# Nanobody Substitutions at a DUF6922 Domain

The target, a DUF6922 domain-containing protein from Bacteroidota: MKPKIINSALLWEYDLETFNYKQYYKIVIERVLERGNLDEWREMVVLYSTEKILETIDWSAQLDKRDKDFSRFFLSSEFLHVTQR

The starting nanobody: QVQLVETGGGLVQAGGSLRLSCAASGSTSSLDAVGWFRQAPGKEREFVATIIWLDGNTYYADSVKGRFTISRDNGKNMVYLQMHSLKPEDTAIYYCAASIRVLLTSERDADYWGQGTQVTVSS

A model of the two together, with the target as the first chain:
Amino acid sequence: MKPKIINSALLWEYDLETFNYKQYYKIVIERVLERGNLDEWREMVVLYSTEKILETIDWSAQLDKRDKDFSRFFLSSEFLHVTQR
Amino acid sequence: QVQLVETGGGLVQAGGSLRLSCAASGSTSSLDAVGWFRQAPGKEREFVATIIWLDGNTYYADSVKGRFTISRDNGKNMVYLQMHSLKPEDTAIYYCAASIRVLLTSERDADYWGQGTQVTVSS
Repeated sequence: MKPKIINSALLWEYDLETFNYKQYYKIVIERVLERGNLDEWREMVVLYSTEKILETIDWSAQLDKRDKDFSRFFLSSEFLHVTQR
Repeated sequence: QVQLVETGGGLVQAGGSLRLSCAASGSTSSLDAVGWFRQAPGKEREFVATIIWLDGNTYYADSVKGRFTISRDNGKNMVYLQMHSLKPEDTAIYYCAASIRVLLTSERDADYWGQGTQVTVSS
């Protein structure tokens, strides 16, 4: 299923008609962590498991330590869960 | 465009308290995060605290956790930094910053900056 909110504004170098969101999950997740607004974060947690998001945080060379610590903190935010109601 | 104006800086003795205010104006509905940074003489500007605009979640640098509280006034686009147990090491220019993105823990994350307000903590 293609994302509705995460789009070419965030993934500008890719052809999103053919982009494999499952295979390239690290690219998408890292981009949301670096540059995403709240709506993009909400869609990210729908698209990907917490395990894949945490894996990507650990893997990223683009995020510094504080960015990674914040990302882990915010991933548990109540706000990200409210959209499921 | 968003404009940020800090007030509340001044001279305070060690152990004292001070409250900084940041007034945001303009297209503030686009903001996801607002926060505070500080710059001591001869040092790089460093993260202090951030608040996520819509849900009110807060995140703090380790050096201020437990002593500083960031909060907001829902009705007036105001963000506050309440500082307690101030130390001479807290002496710095304090800047309000805002971002259209969730991440606001580094200087490079900010889209808007205020002019800064001086806080001086004397012994």

The site is mostly helical. On the target, L38, W41, F70, F73, F74 and F79 offer hydrophobic surface, bordered by charged E34, R35, R42, R66, D67 and D69 and by loop residues G36, N37 and S77. Each chain is numbered sequentially, without an antibody numbering scheme.

Every structure and outcome here reflects a computer prediction, not a laboratory measurement. Each round modifies the running best, initially the starting nanobody, and is compared with it.

## Round 1

Are D32E, L54F, D55T and R101N together predicted to impair binding?

Yes, severely. Originally, the binder's D32 hydrogen-bonds to the backbone of target L38, L54 rests against target L38 and F79, D55 hydrogen-bonds to target S77, and R101 lies against target R35 and G36. The variant has no reliable pose, and blame cannot be divided among the four substitutions.

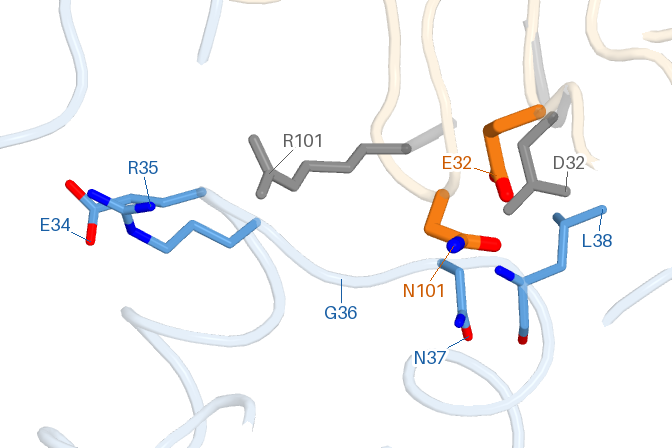
R101N and D32E, laid onto the earlier pose near target E34, R35, N37 and L38, with old side chains gray, new ones orange and target residues blue. Here and below, any dashes link polar atoms that lie close in one sampled model; the description keeps to bonds found in a majority of the models.

## Round 2

What does Y59R in CDR2 do to predicted binding?

It weakens it greatly. The tyrosine lies against target D69, F70 and F73, whereas the arginine variant cannot be placed with confidence. Arginine might pair with D69, but it is probably a poor replacement for a ring beside two phenylalanines.

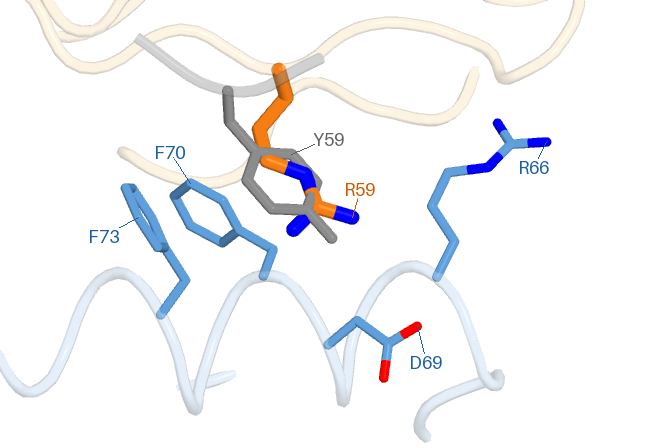
Y59R with target R66, D69, F70 and F73.

## Round 3

Does D32S in CDR1 make the modelled binder stickier?

Yes, stickier, and this becomes the running best. Serine keeps the hydrogen bond to the target's L38 backbone while giving up aspartate's packing against N37 and L38. A small, neutral side chain may make that bond without the cost of partly burying a charge.

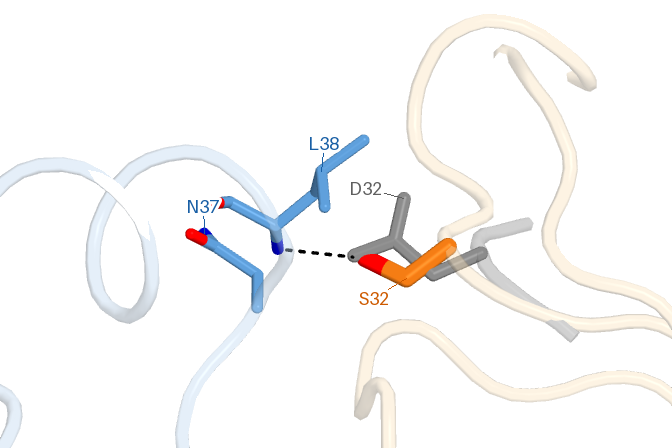
D32S with target N37 and L38.

## Round 4

Is the combination of I52A, T58D, R101L and L103Y expected to enhance or reduce affinity?

It is expected to reduce it sharply. Beforehand, I52 meets target L38 and F74, T58 grazes target F73, R101 meets target R35, and L103 lies against target E34, D67 and F70. No dependable pose remains. Lost hydrophobic bulk at 52 or crowding at 103 could contribute, but this round cannot separate the causes.

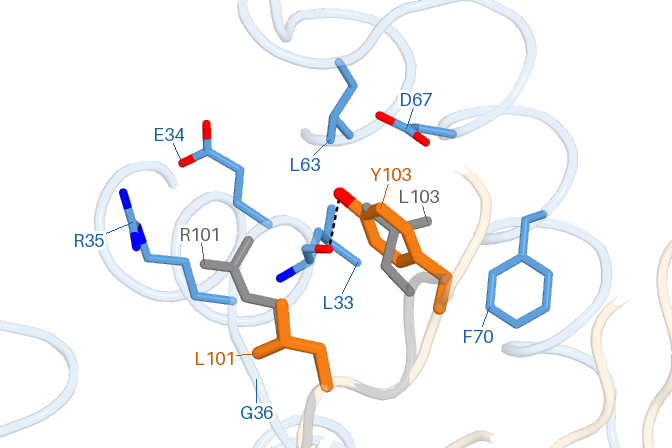
L103Y and R101L with target E34, R35, D67 and F70.

## Round 5

Is the target predicted to be bound less tightly after R101E in CDR3?

Yes, far less tightly. R101 sits against the like-charged target R35, so reversing its charge looks attractive, yet the variant finds no convincing pose. Target E34 is also nearby and may repel the glutamate.

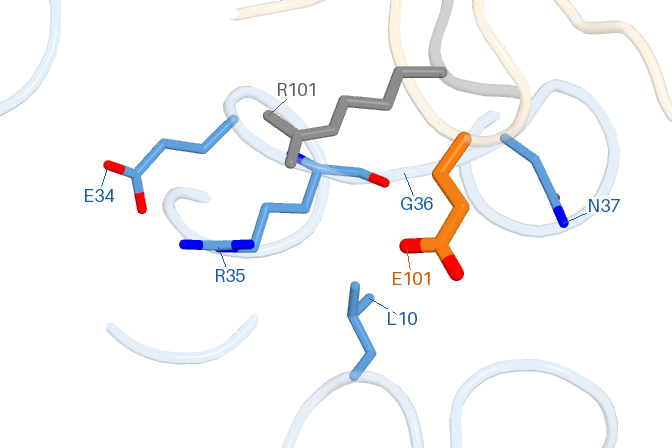
R101E, laid onto the earlier pose, with target E34, R35, G36 and N37.

## Round 6

True or false: the D55E variant is predicted to outbind the running best.

False, the two roughly tie, and D55 stays. The longer CDR2 acid keeps contact with target F79 and trades the hydrogen bond to S77 for a salt bridge with R42. Binder N57 gains contact with target F74, while binder L54 loses target L38. These gains and losses appear to cancel.

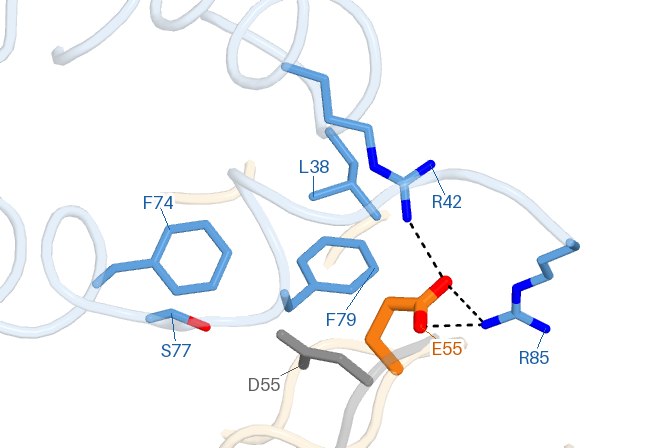
D55E with target R42, S77 and F79.

## Round 7

Does T105G in CDR3 impair predicted binding?

Yes, badly. Threonine nestles against target R66 and F70 and hydrogen-bonds to D67. With glycine, the pose becomes uncertain. Removing the side chain probably costs that packing and may also loosen the loop.

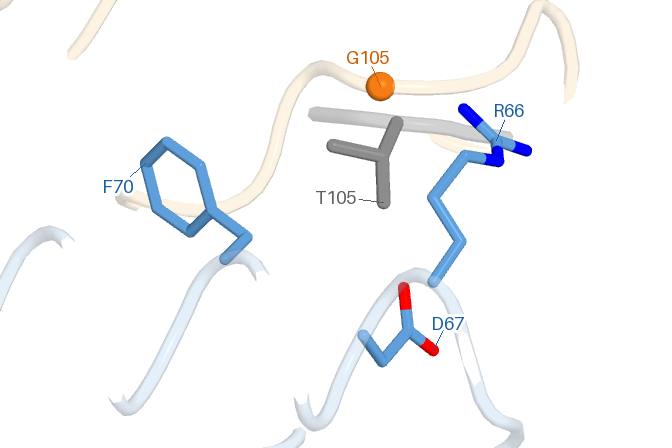
T105G with target R66, D67 and F70.

## Round 8

What do T50N, L54F, I100V and L103I together do to predicted binding?

They weaken it greatly. Binder positions 50 and 100 remain marginal, but F54 loses leucine's hold on target L38 and F79, and I103 keeps target D67 while losing E34 and F70. New polar links from binder S106 and R108 to target D64 apparently cannot make up for the lost packing, though no substitution can be singled out.

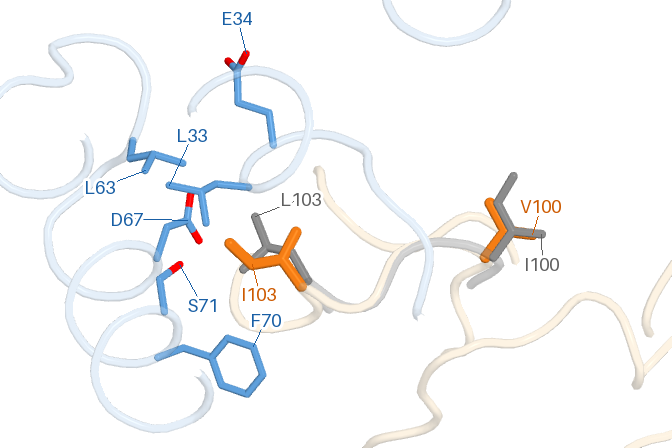
L103I and I100V with target E34, D67 and F70.

## Round 9

Does R101S make the modelled binder stickier?

No, about equally sticky, so R101 stays. Serine still touches target R35, without the like-charge pairing. Binder N57 gains contact with target F73, and binder S106 hydrogen-bonds to target D64 and D67. Arginine thus seems dispensable here, which suggests that the trouble in round 5 comes from adding an acid.

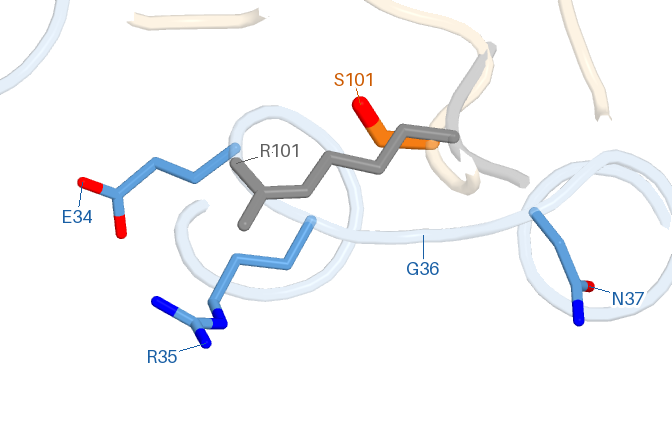
R101S with target E34, R35, G36 and N37.

## Round 10

Is T58A in CDR2 expected to enhance or reduce affinity?

It is expected to enhance it, and the variant becomes the running best. Threonine and alanine both merely brush target F73, so contacts do not explain the gain. An indirect effect on the shape of CDR2 is possible.

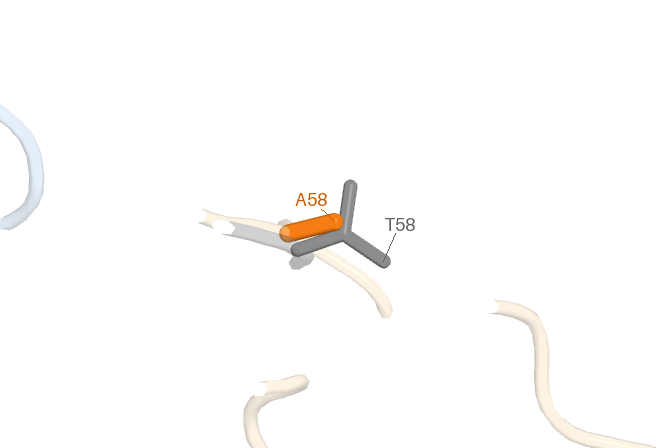
T58A, with no target residue close enough to be drawn.

## Round 11

Is the target predicted to be bound less tightly after L103Y alone?

Yes, much less tightly. This CDR3 leucine fits against target E34, D67 and F70, while tyrosine leaves no trustworthy pose. A broad, rigid ring probably does not fit that space. This substitution could by itself account for the result in round 4.

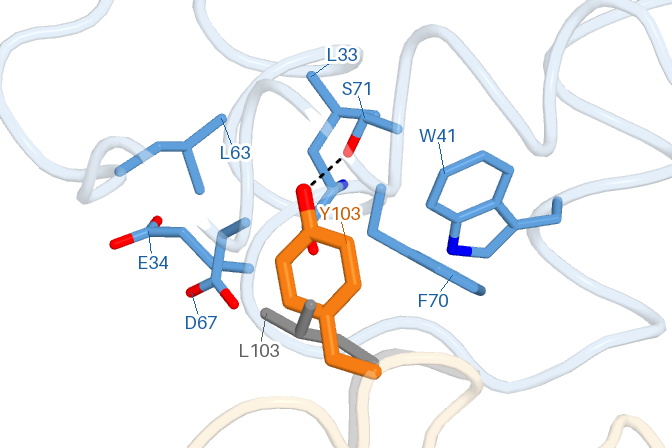
L103Y with target E34, W41, D67 and F70.

## Round 12

True or false: a variant with T50V, L54F, Y59S and I100R is predicted to outbind the running best.

False, it falls far short. R100 turns a marginal position into a salt bridge with target E40 and a hydrogen bond to the R35 backbone. However, V50 loses target F70, F54 loses target F79, and S59 loses target D69 and F73. Binder N57 also drops its bond to target S77, and T105 its contact with target F70. The combined losses along the aromatic surface probably outweigh the polar gains.

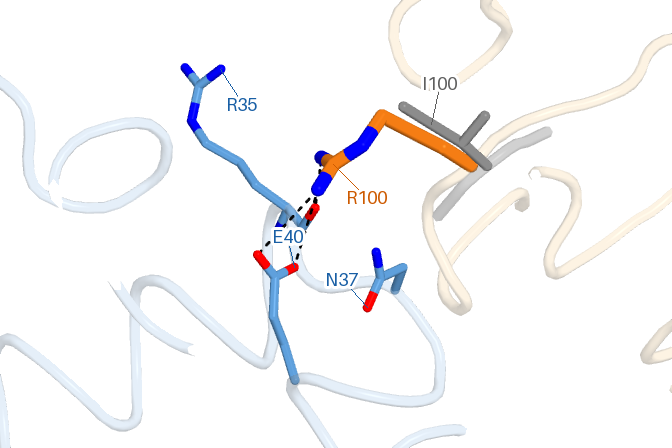
I100R with target R35, N37 and E40.

## Round 13

Does Y59F impair predicted binding?

No, it is left essentially intact, and Y59 stays. Phenylalanine covers the same target residues, D69, F70 and F73. Taken with round 2, this suggests that the ring matters more than its hydroxyl.

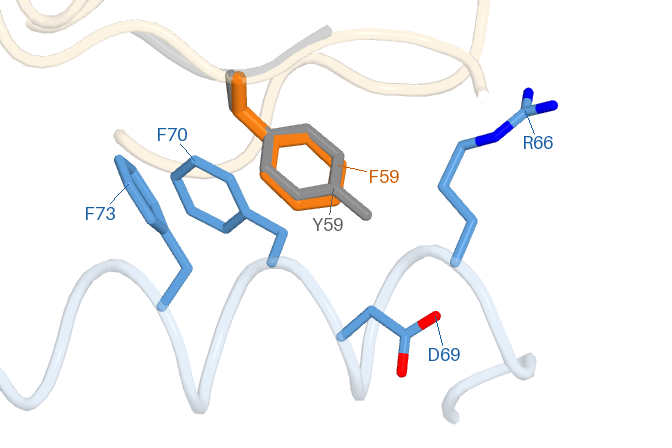
Y59F with target D69, F70 and F73.

## Round 14

What does T50W in CDR2 do to predicted binding?

It weakens it greatly. Tryptophan touches target F70 just as threonine does, but binder Y59 loses target D69 and binder T105 loses F70. The large ring may push its neighbours out of place.

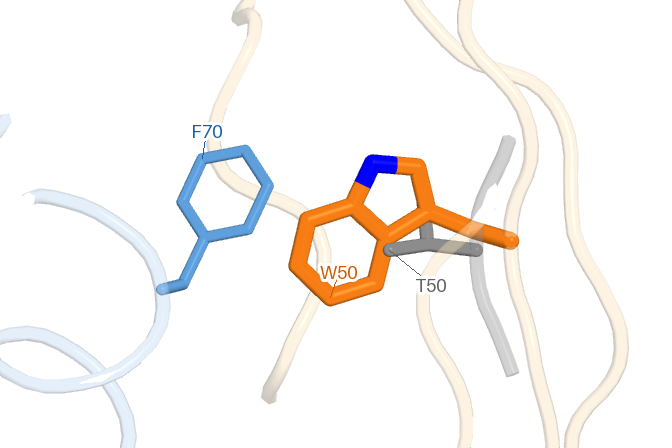
T50W with target F70.

## Round 15

Does A58V make the modelled binder stickier?

No, less sticky. Both residues only skim target F73, so contacts again give no explanation. Valine, like the original threonine, branches close to the backbone, and this part of CDR2 may prefer a small, unbranched residue.

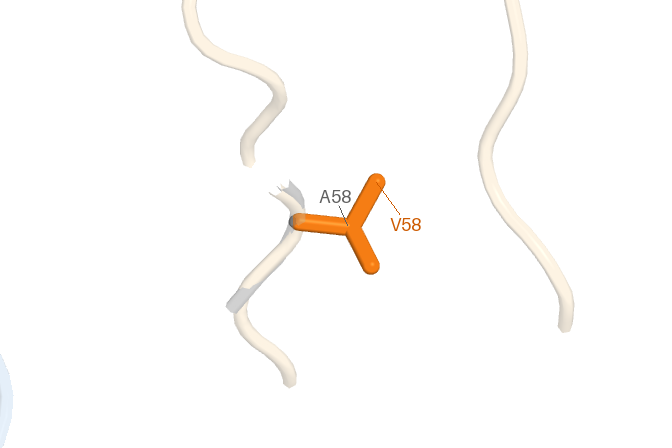
A58V, with no target residue near enough to be drawn.

## Round 16

Is I100T in CDR3 expected to enhance or reduce affinity?

Neither is expected, and I100 stays. Both side chains make only glancing contact with target G36 and N37, so the added polarity probably has little to act on.

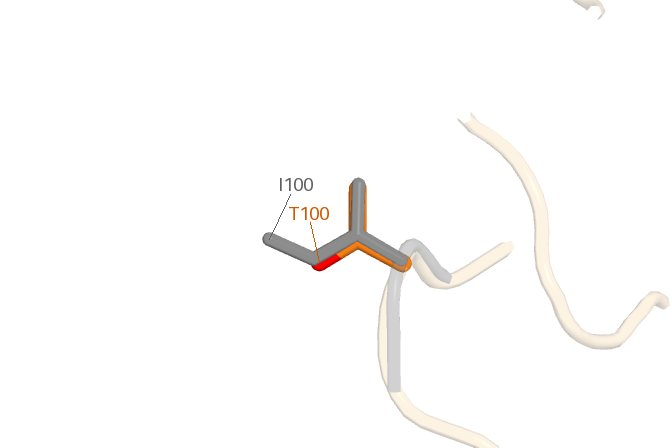
I100T, with no target residue close enough to show.

## Round 17

Is the target predicted to be bound less tightly after N57I in CDR2?

No, about equally tightly, and N57 stays. Isoleucine exchanges the hydrogen bond to target S77 for packing against F73, F74 and F79, while binder Y59 loses target D69. At this border between polar and aromatic surface, either chemistry seems workable.

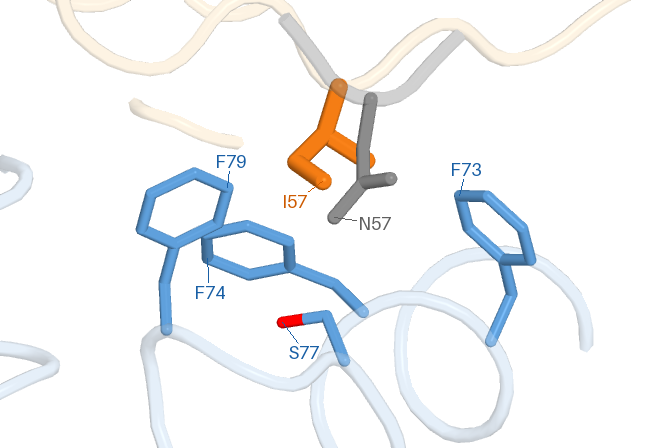
N57I with target F73, F74, S77 and F79.

## Round 18

True or false: a variant with T50S, L54Y, D55E and N57Q is predicted to outbind the running best.

False, it underperforms. S50 lets go of target F70, and Y54 of target L38 and F79. Positions 55 and 57 both lose their hydrogen bonds to target S77, although E55 still touches F79 and Q57 reaches F73 and F74. Binder Y59 also loses target D69. D55E is neutral alone in an earlier design, but the cause here remains unresolved.

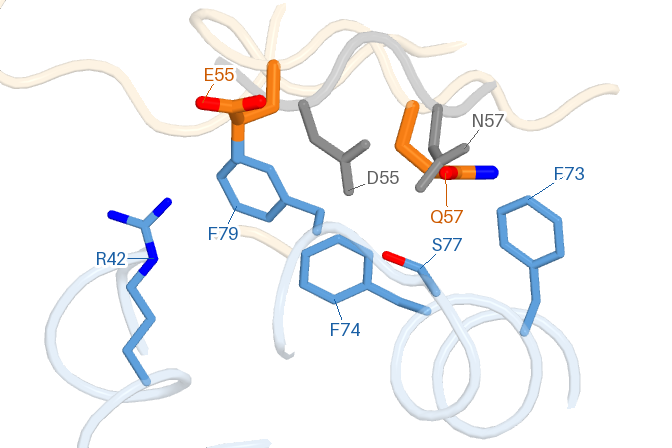
N57Q and D55E with target F73, F74, S77 and F79.

## Round 19

Are S30R, I52L, D55G and L103R together predicted to impair binding?

No, they improve it, and all four are carried forward. Position 30 in CDR1 makes no lasting contact before or after. L52 keeps target F74 and swaps F70 for F79, while G55 gives up the bond to target S77 and only grazes F79. R103 preserves leucine's contacts with target E34, D67 and F70 and adds a salt bridge to D67. Its flexible chain may fit where tyrosine's ring does not.

Elsewhere, binder N57 reaches target F79, Y59 hydrogen-bonds to target D69, and R101 bonds to the target's E34 backbone, while T105 loses its bond to target D67. The credit belongs to the set as a whole.

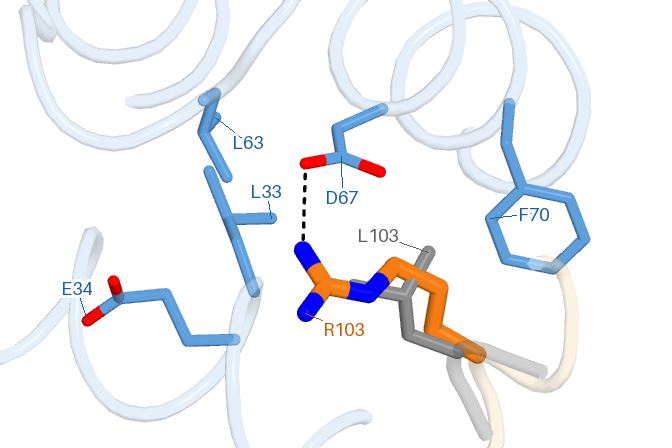
L103R with target E34, D67 and F70.

## What the target wants from a binder

The best design overall carries S30R, D32S, I52L, D55G, T58A and L103R. It has a confidently modelled interface and is predicted to bind far better than the start.

Its sequence: QVQLVETGGGLVQAGGSLRLSCAASGSTSRLSAVGWFRQAPGKEREFVATILWLGGNAYYADSVKGRFTISRDNGKNMVYLQMHSLKPEDTAIYYCAASIRVRLTSERDADYWGQGTQVTVSS

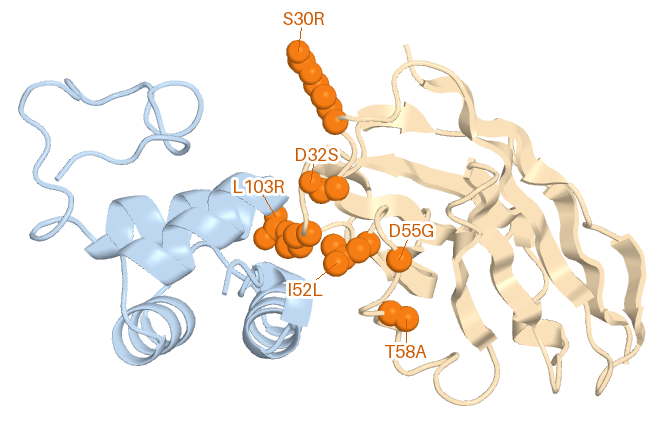
The final complex, with the target pale blue, the binder pale orange and side chains that differ from the start as orange spheres.

The predictions favor covering the target's hydrophobic surface with aliphatic side chains and one well-placed ring. Binder L52 and L54 together cover target L38, F74 and F79, and tyrosine or phenylalanine at 59 meets F70 and F73. Binder V102, never varied, lies against target L38, W41, F70 and F74 and makes a backbone hydrogen bond with G36.

Around this core, the predictions favor serine at binder position 32 for the target's L38 backbone, threonine at 105 against target R66 and F70, and alanine at 58. Binder R103 and R108 both pair with target D67, though neither's contribution is isolated, and framework F47 rests on target R66. Positions 55, 57, 100 and 101 each tolerate an alternative.

The predictions argue against tryptophan at 50, valine at 58, arginine at 59, glutamate at 101, tyrosine at 103 and glycine at 105. Aromatics at 54 are also suspect, although they appear only alongside other substitutions. Overall, new salt bridges do not ensure better predicted binding, and the favored designs keep the target's aromatic surface covered.